# Shaping a minibinder for a dehydrogenase surface

The starting design is a 94-residue minibinder with three helices, the second of which lies along its target, a D-isomer specific 2-hydroxyacid dehydrogenase catalytic domain-containing protein. All structures and binding outcomes here are computed predictions, and none comes from an experiment.

Target sequence: MTKILANDGISNSGIAALETAGFEVLTTKVAQEQLTNFINENNIRALLVRSATKVPKEVINACPNLKLIGRGGVGMDNIDVAYAKEKGLYVINTPAASSESVAELVFAHLFSGVR

Starting design: GLLQKLRAVIRLQEIILRRAGELSPEEIWDMMLATLLLAIDAVEELEQEEEEEDEEEEEEFEELREEVEEGFRRVVEIWLEQRRRRRRRRRHHH

Computed backbone of the complex, before any changes:
Amino acid sequence: MTKILANDGISNSGIAALETAGFEVLTTKVAQEQLTNFINENNIRALLVRSATKVPKEVINACPNLKLIGRGGVGMDNIDVAYAKEKGLYVINTPAASSESVAELVFAHLFSGVR
Amino acid sequence: GLLQKLRAVIRLQEIILRRAGELSPEEIWDMMLATLLLAIDAVEELEQEEEEEDEEEEEEFEELREEVEEGFRRVVEIWLEQRRRRRRRRRHHH
């Protein structure tokens, strides 16, 4: 079962949806200095954050089995997005920069490789 | 497999749309993120290896893909509308 760490909190509705989708959701608040060890020891495939957890290139490099980084809320400055994408990770955010274009950005991201 | 996961994405989108009036914008976003993760998981299965494909499965995939795309558009629209309603309530008088 694919494990997801929601390190900066997630709503009960979000937890229910992830579990319905077949994911195991861990909601432990892991300290920044323990983050890579926790991810690797628990084989976390997806990391969900908000503003409090940093995901710089050092974390990305240390977590070879991490495949996806998702951020709730506005902004992505706590994540090295360019580096994560270069390393083949999926990076998903709240596209608050242009709220009317959210669906188009999501679909370009999700389905560009299928065709 | 892939088609089952795409159908599950559509079912989750329908749940979001049905419950949107009782959910906060944050709840809608968290649920939408769950459906995106499932869709990405499905796409990774496709890229991982070839599937036993035939013309009927490929046609069904394209139909489901279009339905998933429309579902995400509708969920995002509802999310934006709920954000606007929340902002109006906080202001009292605009």

On binder helix 2, Leu33, Ala34 and Leu37 cover a hydrophobic target patch that includes Ile4, Leu18, Phe23 and Leu48. On either side, binder Asp30 and Glu44 form salt bridges with target Arg50 and Arg45, respectively. Helix 3 rests against target Phe107 and Phe111.

## Trial 1

Problem: What do L37Y and V68A do to the starting design?

Solution: It ranks far lower, and both mutations are dropped. Binder Leu37 originally nestles among target Ile4, Phe23, Ala46 and Leu68, while Val68 meets target Phe107. The mutant cannot be placed reliably; tyrosine may be too bulky and polar for that pocket.

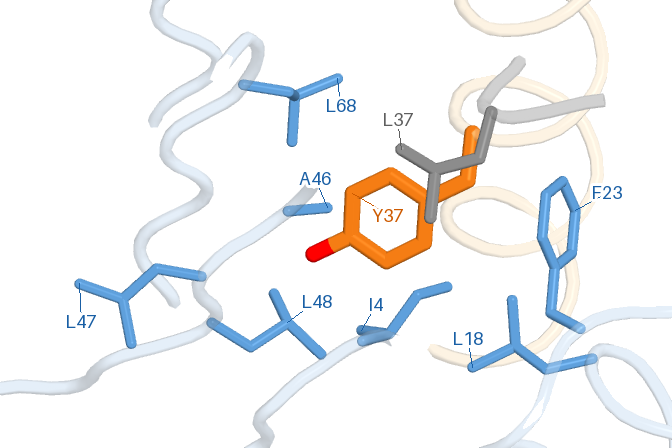
L37Y, with the old side chain gray, the new one orange, and target residues including Ile4, Phe23 and Leu68 blue. Here and below, any dashes link polar atoms that lie close in one sampled model; only those that persist from model to model count as bonds in the text.

## Trial 2

Problem: How do I40N and E47F fare?

Solution: Predicted affinity falls. Binder Ile40 lies against target Tyr90 and Leu110, whereas asparagine only grazes target Tyr90 and His109. Binder Phe47 reaches target Gly113, but that apparently cannot offset the lost hydrophobic packing and the loss of binder Glu44's salt bridge.

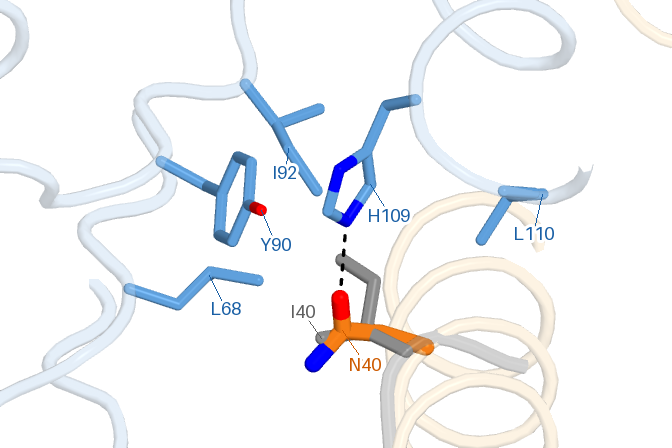
I40N beside target Tyr90, His109 and Leu110.

## Trial 3

Problem: What follows from L12E, E27T and L80I?

Solution: The design underperforms badly in silico, with no dependable pose. In the current lead, binder Leu12 touches target Thr20, Glu27 hydrogen-bonds to target Ser13, and Leu80 has no lasting contact. Threonine may be too short to keep that bond.

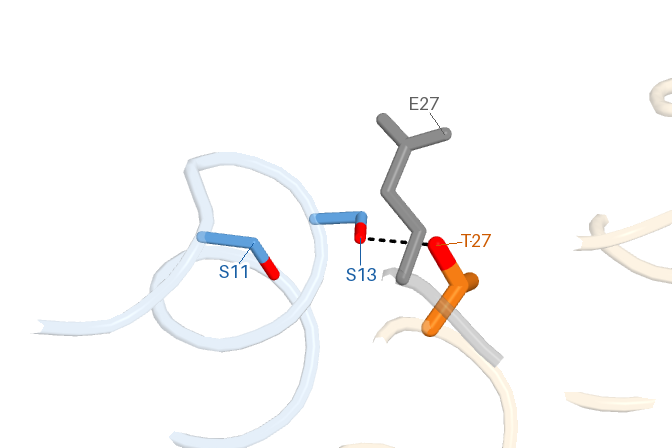
E27T near target Ser11 and Ser13.

## Trial 4

Problem: Do A34V and V76T help or hurt?

Solution: They are computed to be strongly unfavorable, and the binding position becomes uncertain. Binder Ala34 fits against target Ala17 and Leu18, where a branched side chain may lack room. Binder Val76 only brushes target Ser99.

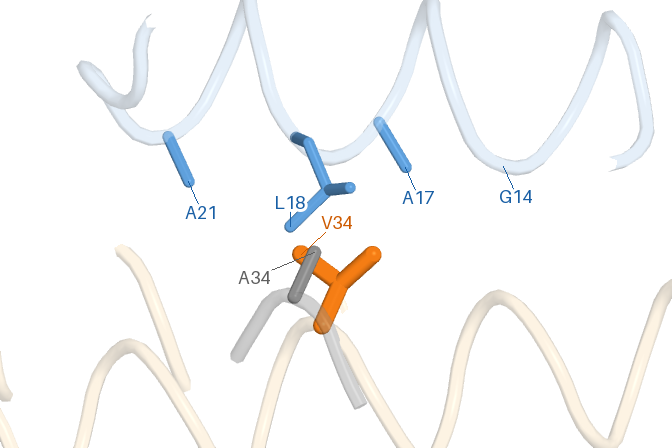
A34V facing target Gly14, Ala17 and Leu18.

## Trial 5

Problem: What happens with T35V and V68A?

Solution: The design ranks higher and becomes the current lead. Binder position 35 has no steady contact either way, Ala68 still meets target Phe107, and binder Asp30 loses its salt bridge, so contacts do not explain the gain. V68A's presence here suggests that L37Y was the trouble in trial 1.

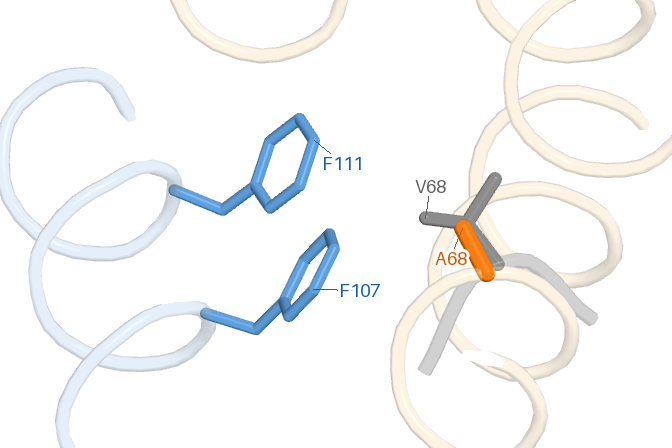
V68A beside target Phe107 and Phe111.

## Trial 6

Problem: How does the current lead respond to M31I and E50D?

Solution: Predicted affinity falls sharply. Binder Met31 spans target Ser13 and Ala17; isoleucine keeps only the latter, although binder Asp30 gains target Gly14. Binder loop position 50 stays off the interface, so methionine's flexible reach is the likelier loss.

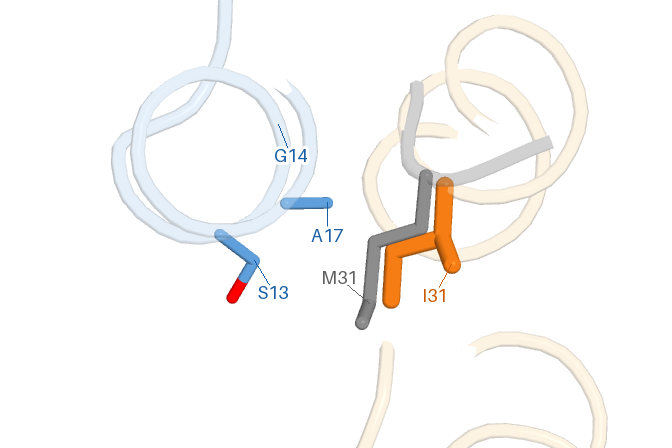
M31I near target Ser13, Gly14 and Ala17.

## Trial 7

Problem: Where do A68F and E77Y leave the design?

Solution: It ranks lower. Binder Phe68 touches target Phe107 as alanine did, and binder position 77 remains out of contact. Although binder Trp29 gains target Arg71 and Gly72, the added aromatic bulk seems unhelpful.

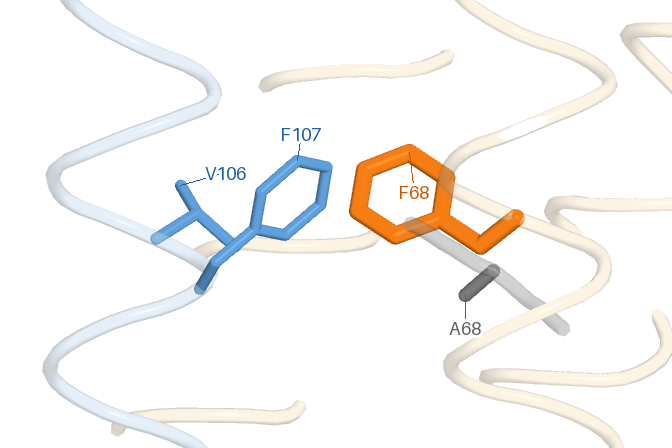
A68F next to target Val106 and Phe107.

## Trial 8

Problem: What is the effect of L12H and F72I?

Solution: The result is a much poorer predicted binder. Binder position 12 trades target Ala17 for Ala21, keeping Thr20. Binder Ile72 retains target Ala103 and Phe107, but may cover them less well than an aromatic ring. The more polar histidine could also contribute.

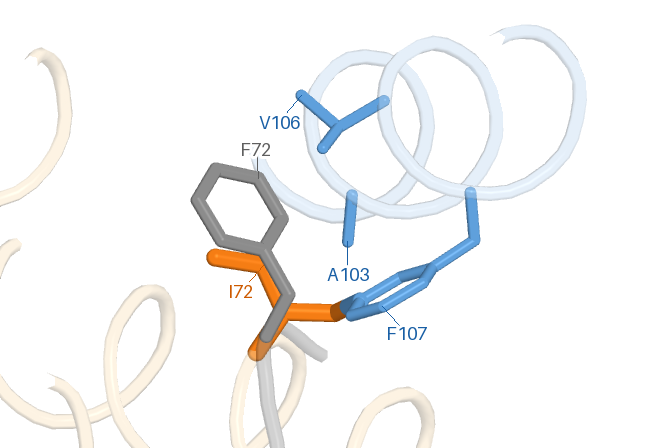
F72I against target Ala103, Val106 and Phe107.

## Trial 9

Problem: How do L37I and W79Y fare?

Solution: Predicted affinity rises, and both are carried forward. Binder Ile37 stays in the hydrophobic pocket, exchanging target Ala46 for Leu48, while Tyr79 keeps target Thr94 but releases Pro95. Binder Asp30 regains its salt bridge to target Arg50, perhaps outweighing packing lost by binder Trp29 and Leu33. Neither mutation can be credited alone.

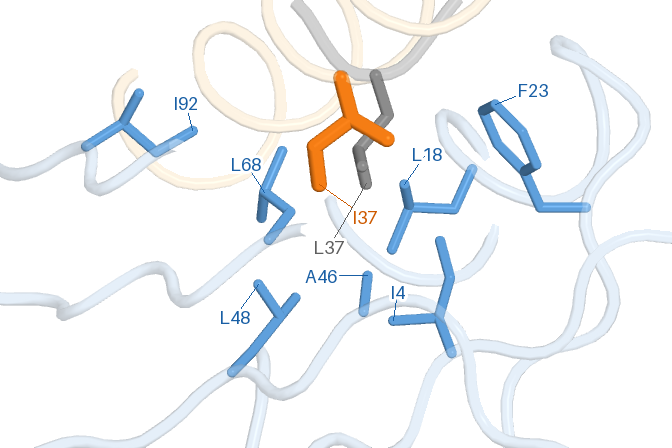
L37I among target Ile4, Phe23, Leu48 and Leu68.

## Trial 10

Problem: What comes of A34F, E44P and L46A?

Solution: The variant ranks far lower and has no trustworthy pose. Like valine, phenylalanine at binder position 34 may crowd target Ala17 and Leu18. Proline could distort helix 2 where Glu44 touched target Tyr90. Binder Leu46 had no steady contact to lose.

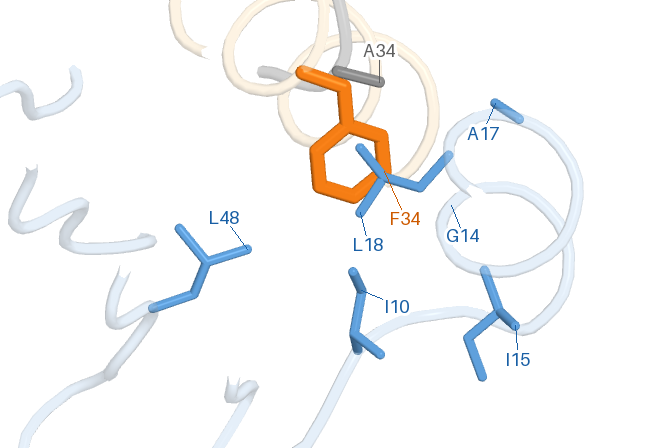
A34F near target Ile10, Ala17 and Leu18.

## Trial 11

Problem: Do L6N and I37F help or hurt?

Solution: The pair is computed to be highly unfavorable. Binder Phe37 adds target Leu18 and Ala46, and Asn6 adds target Leu110 beside Phe111, while binder Leu12 leaves target Thr20. More contact need not mean a better fit: the ring may overfill its pocket, and asparagine may suit nonpolar neighbors poorly.

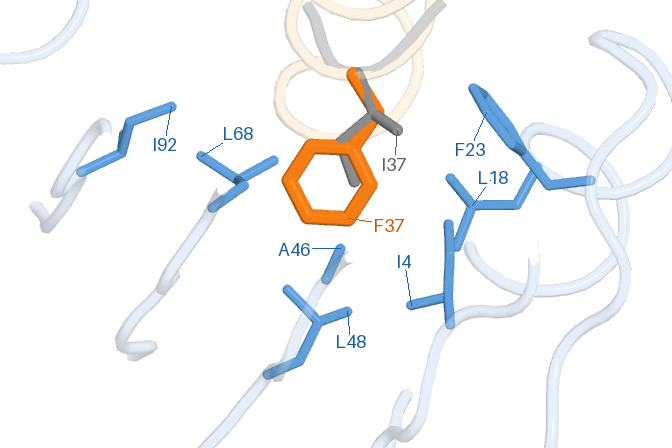
I37F among target Leu18, Phe23, Ala46 and Leu48.

## Trial 12

Problem: What do L38D and D41P do?

Solution: Predicted affinity falls steeply, and no reliable complex emerges. Binder Leu38 and Asp41 both lean on target Phe23 in the current lead, with Leu38 also meeting target Ala21. A new charge on that nonpolar surface and a helix-bending proline are both plausible causes.

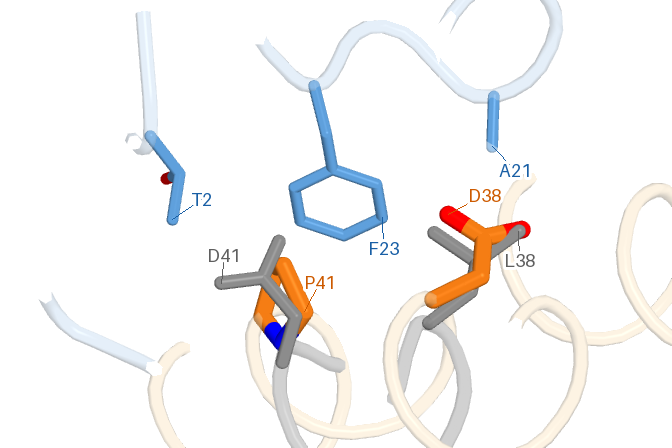
L38D and D41P beside target Thr2, Ala21 and Phe23.

## Trial 13

Problem: How does a design with L6F, M31K and I37M compare?

Solution: It greatly underperforms the current lead in silico. The replaced binder residues all touch the target: Leu6 at target Phe111, Met31 at target Ser13 and Ala17, and Ile37 in the hydrophobic pocket. Without a credible new pose, the cause remains unresolved.

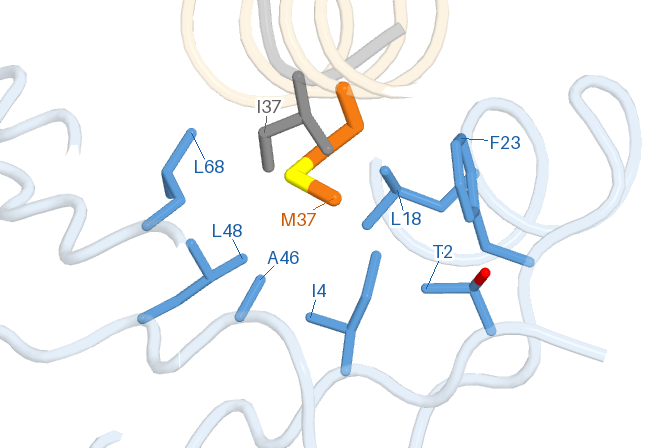
I37M among target Ile4, Phe23, Leu48 and Leu68.

## Trial 14

Problem: What changes with E27R and L38A?

Solution: The design ranks much lower. Binder Arg27 still touches target Ser13 but lacks glutamate's hydrogen bond, and Ala38 scarcely reaches target Ala21 and Phe23, which leucine covered. Either loss could matter, even though binder Leu33 regains target Leu48.

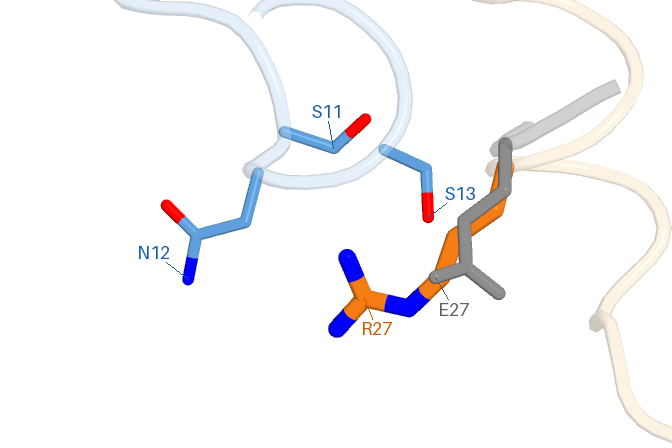
E27R near target Ser11, Asn12 and Ser13.

## Trial 15

Problem: What follows from L36I, I37L and E69L?

Solution: This is a better predicted binder, and it becomes the current lead. Binder Ile36 adds target Ala103, Leu37 returns from target Leu48 to Ala46, and Leu69 adds target Phe111 to Phe107. Binder Trp29 also gains a hydrogen bond to target Arg71's backbone. Leucine plausibly suits those two target rings better than glutamate, though the mutations' contributions cannot be separated.

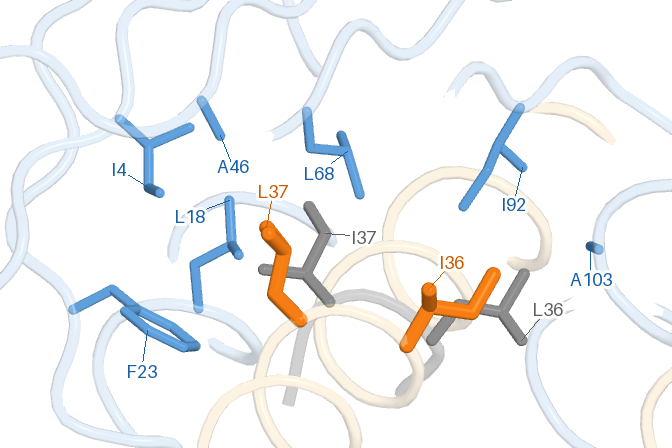
I37L and L36I with target Phe23, Ala46, Ile92 and Ala103.

## Trial 16

Problem: Where do Q13W, F72N and Y79L leave the design?

Solution: Its predicted affinity falls a long way. Binder Phe72 covers target Ala103, Glu104 and Phe107, whereas asparagine merely skims the first, probably leaving nonpolar surface uncovered. Binder Leu79 loses target Thr94, and binder Trp13 finds no steady partner. The binder's Trp29 hydrogen bond and some Leu80 packing also disappear.

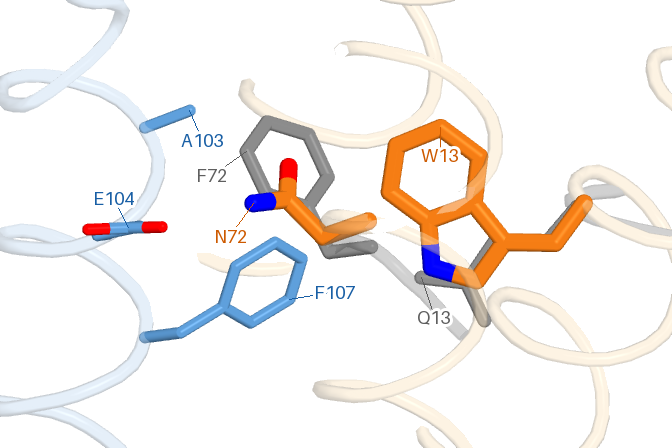
F72N and Q13W near target Ala103, Glu104 and Phe107.

## Trial 17

Problem: What happens with R19Y, V35N and R83E?

Solution: Together they are computed to be very unfavorable. Binder Arg83 hydrogen-bonds to the backbone of target Pro95 and Ala96; glutamate cannot donate such bonds, a likely reason for the drop. Binder positions 19 and 35 lose faint contacts, and binder Ile36 and Leu80 lose some packing.

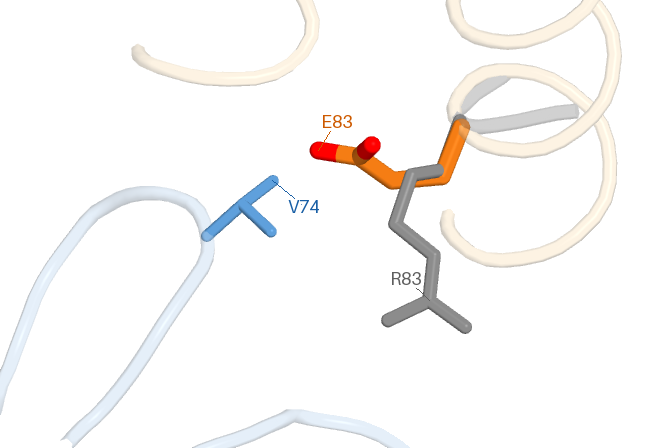
R83E near target Val74, with the old binder laid onto the new pose.

## What this target wants from a binder

The best design comes from trial 15 and ranks far higher than the start, with a confidently predicted interface. It carries T35V, L36I, V68A, E69L and W79Y, with position 37 back at leucine.

Final design: GLLQKLRAVIRLQEIILRRAGELSPEEIWDMMLAVILLAIDAVEELEQEEEEEDEEEEEEFEELREEALEGFRRVVEIYLEQRRRRRRRRRHHH

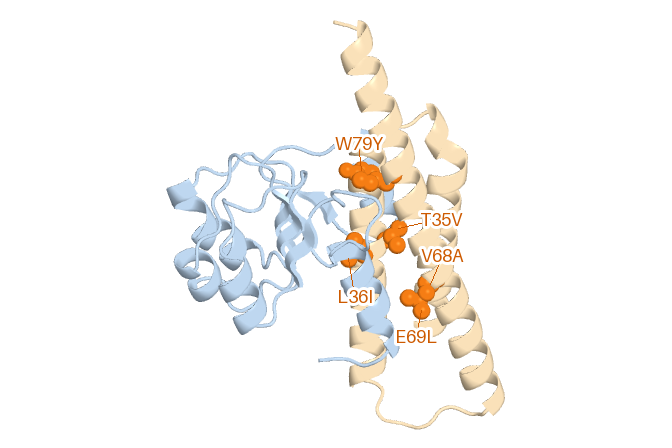
The final complex, with the target pale blue, the binder pale orange, and side chains that differ from the start as orange spheres.

The predictions favor a closely fitted hydrophobic face on binder helix 2: methionine at 31, small alanine at 34, leucine or isoleucine at 37, and leucine at 38 and isoleucine at 40. On helix 3, they favor Ala68, Leu69 and aromatic Phe72 around target Phe107.

At the edges, the favored design keeps polar anchors: binder Glu27 to target Ser13, binder Asp30 to target Ser11 and Arg50, and binder Glu44 to target Arg45 and Lys67. Binder Trp29 and Arg83 hydrogen-bond to the target's backbone.

Because mutations come in groups, single-position rules remain inferences. Still, the predictions argue against larger residues at binder position 34, aromatic rings at 37, polar replacements at 38, 40 or 72, charge reversals at 27 or 83, and proline within helix 2.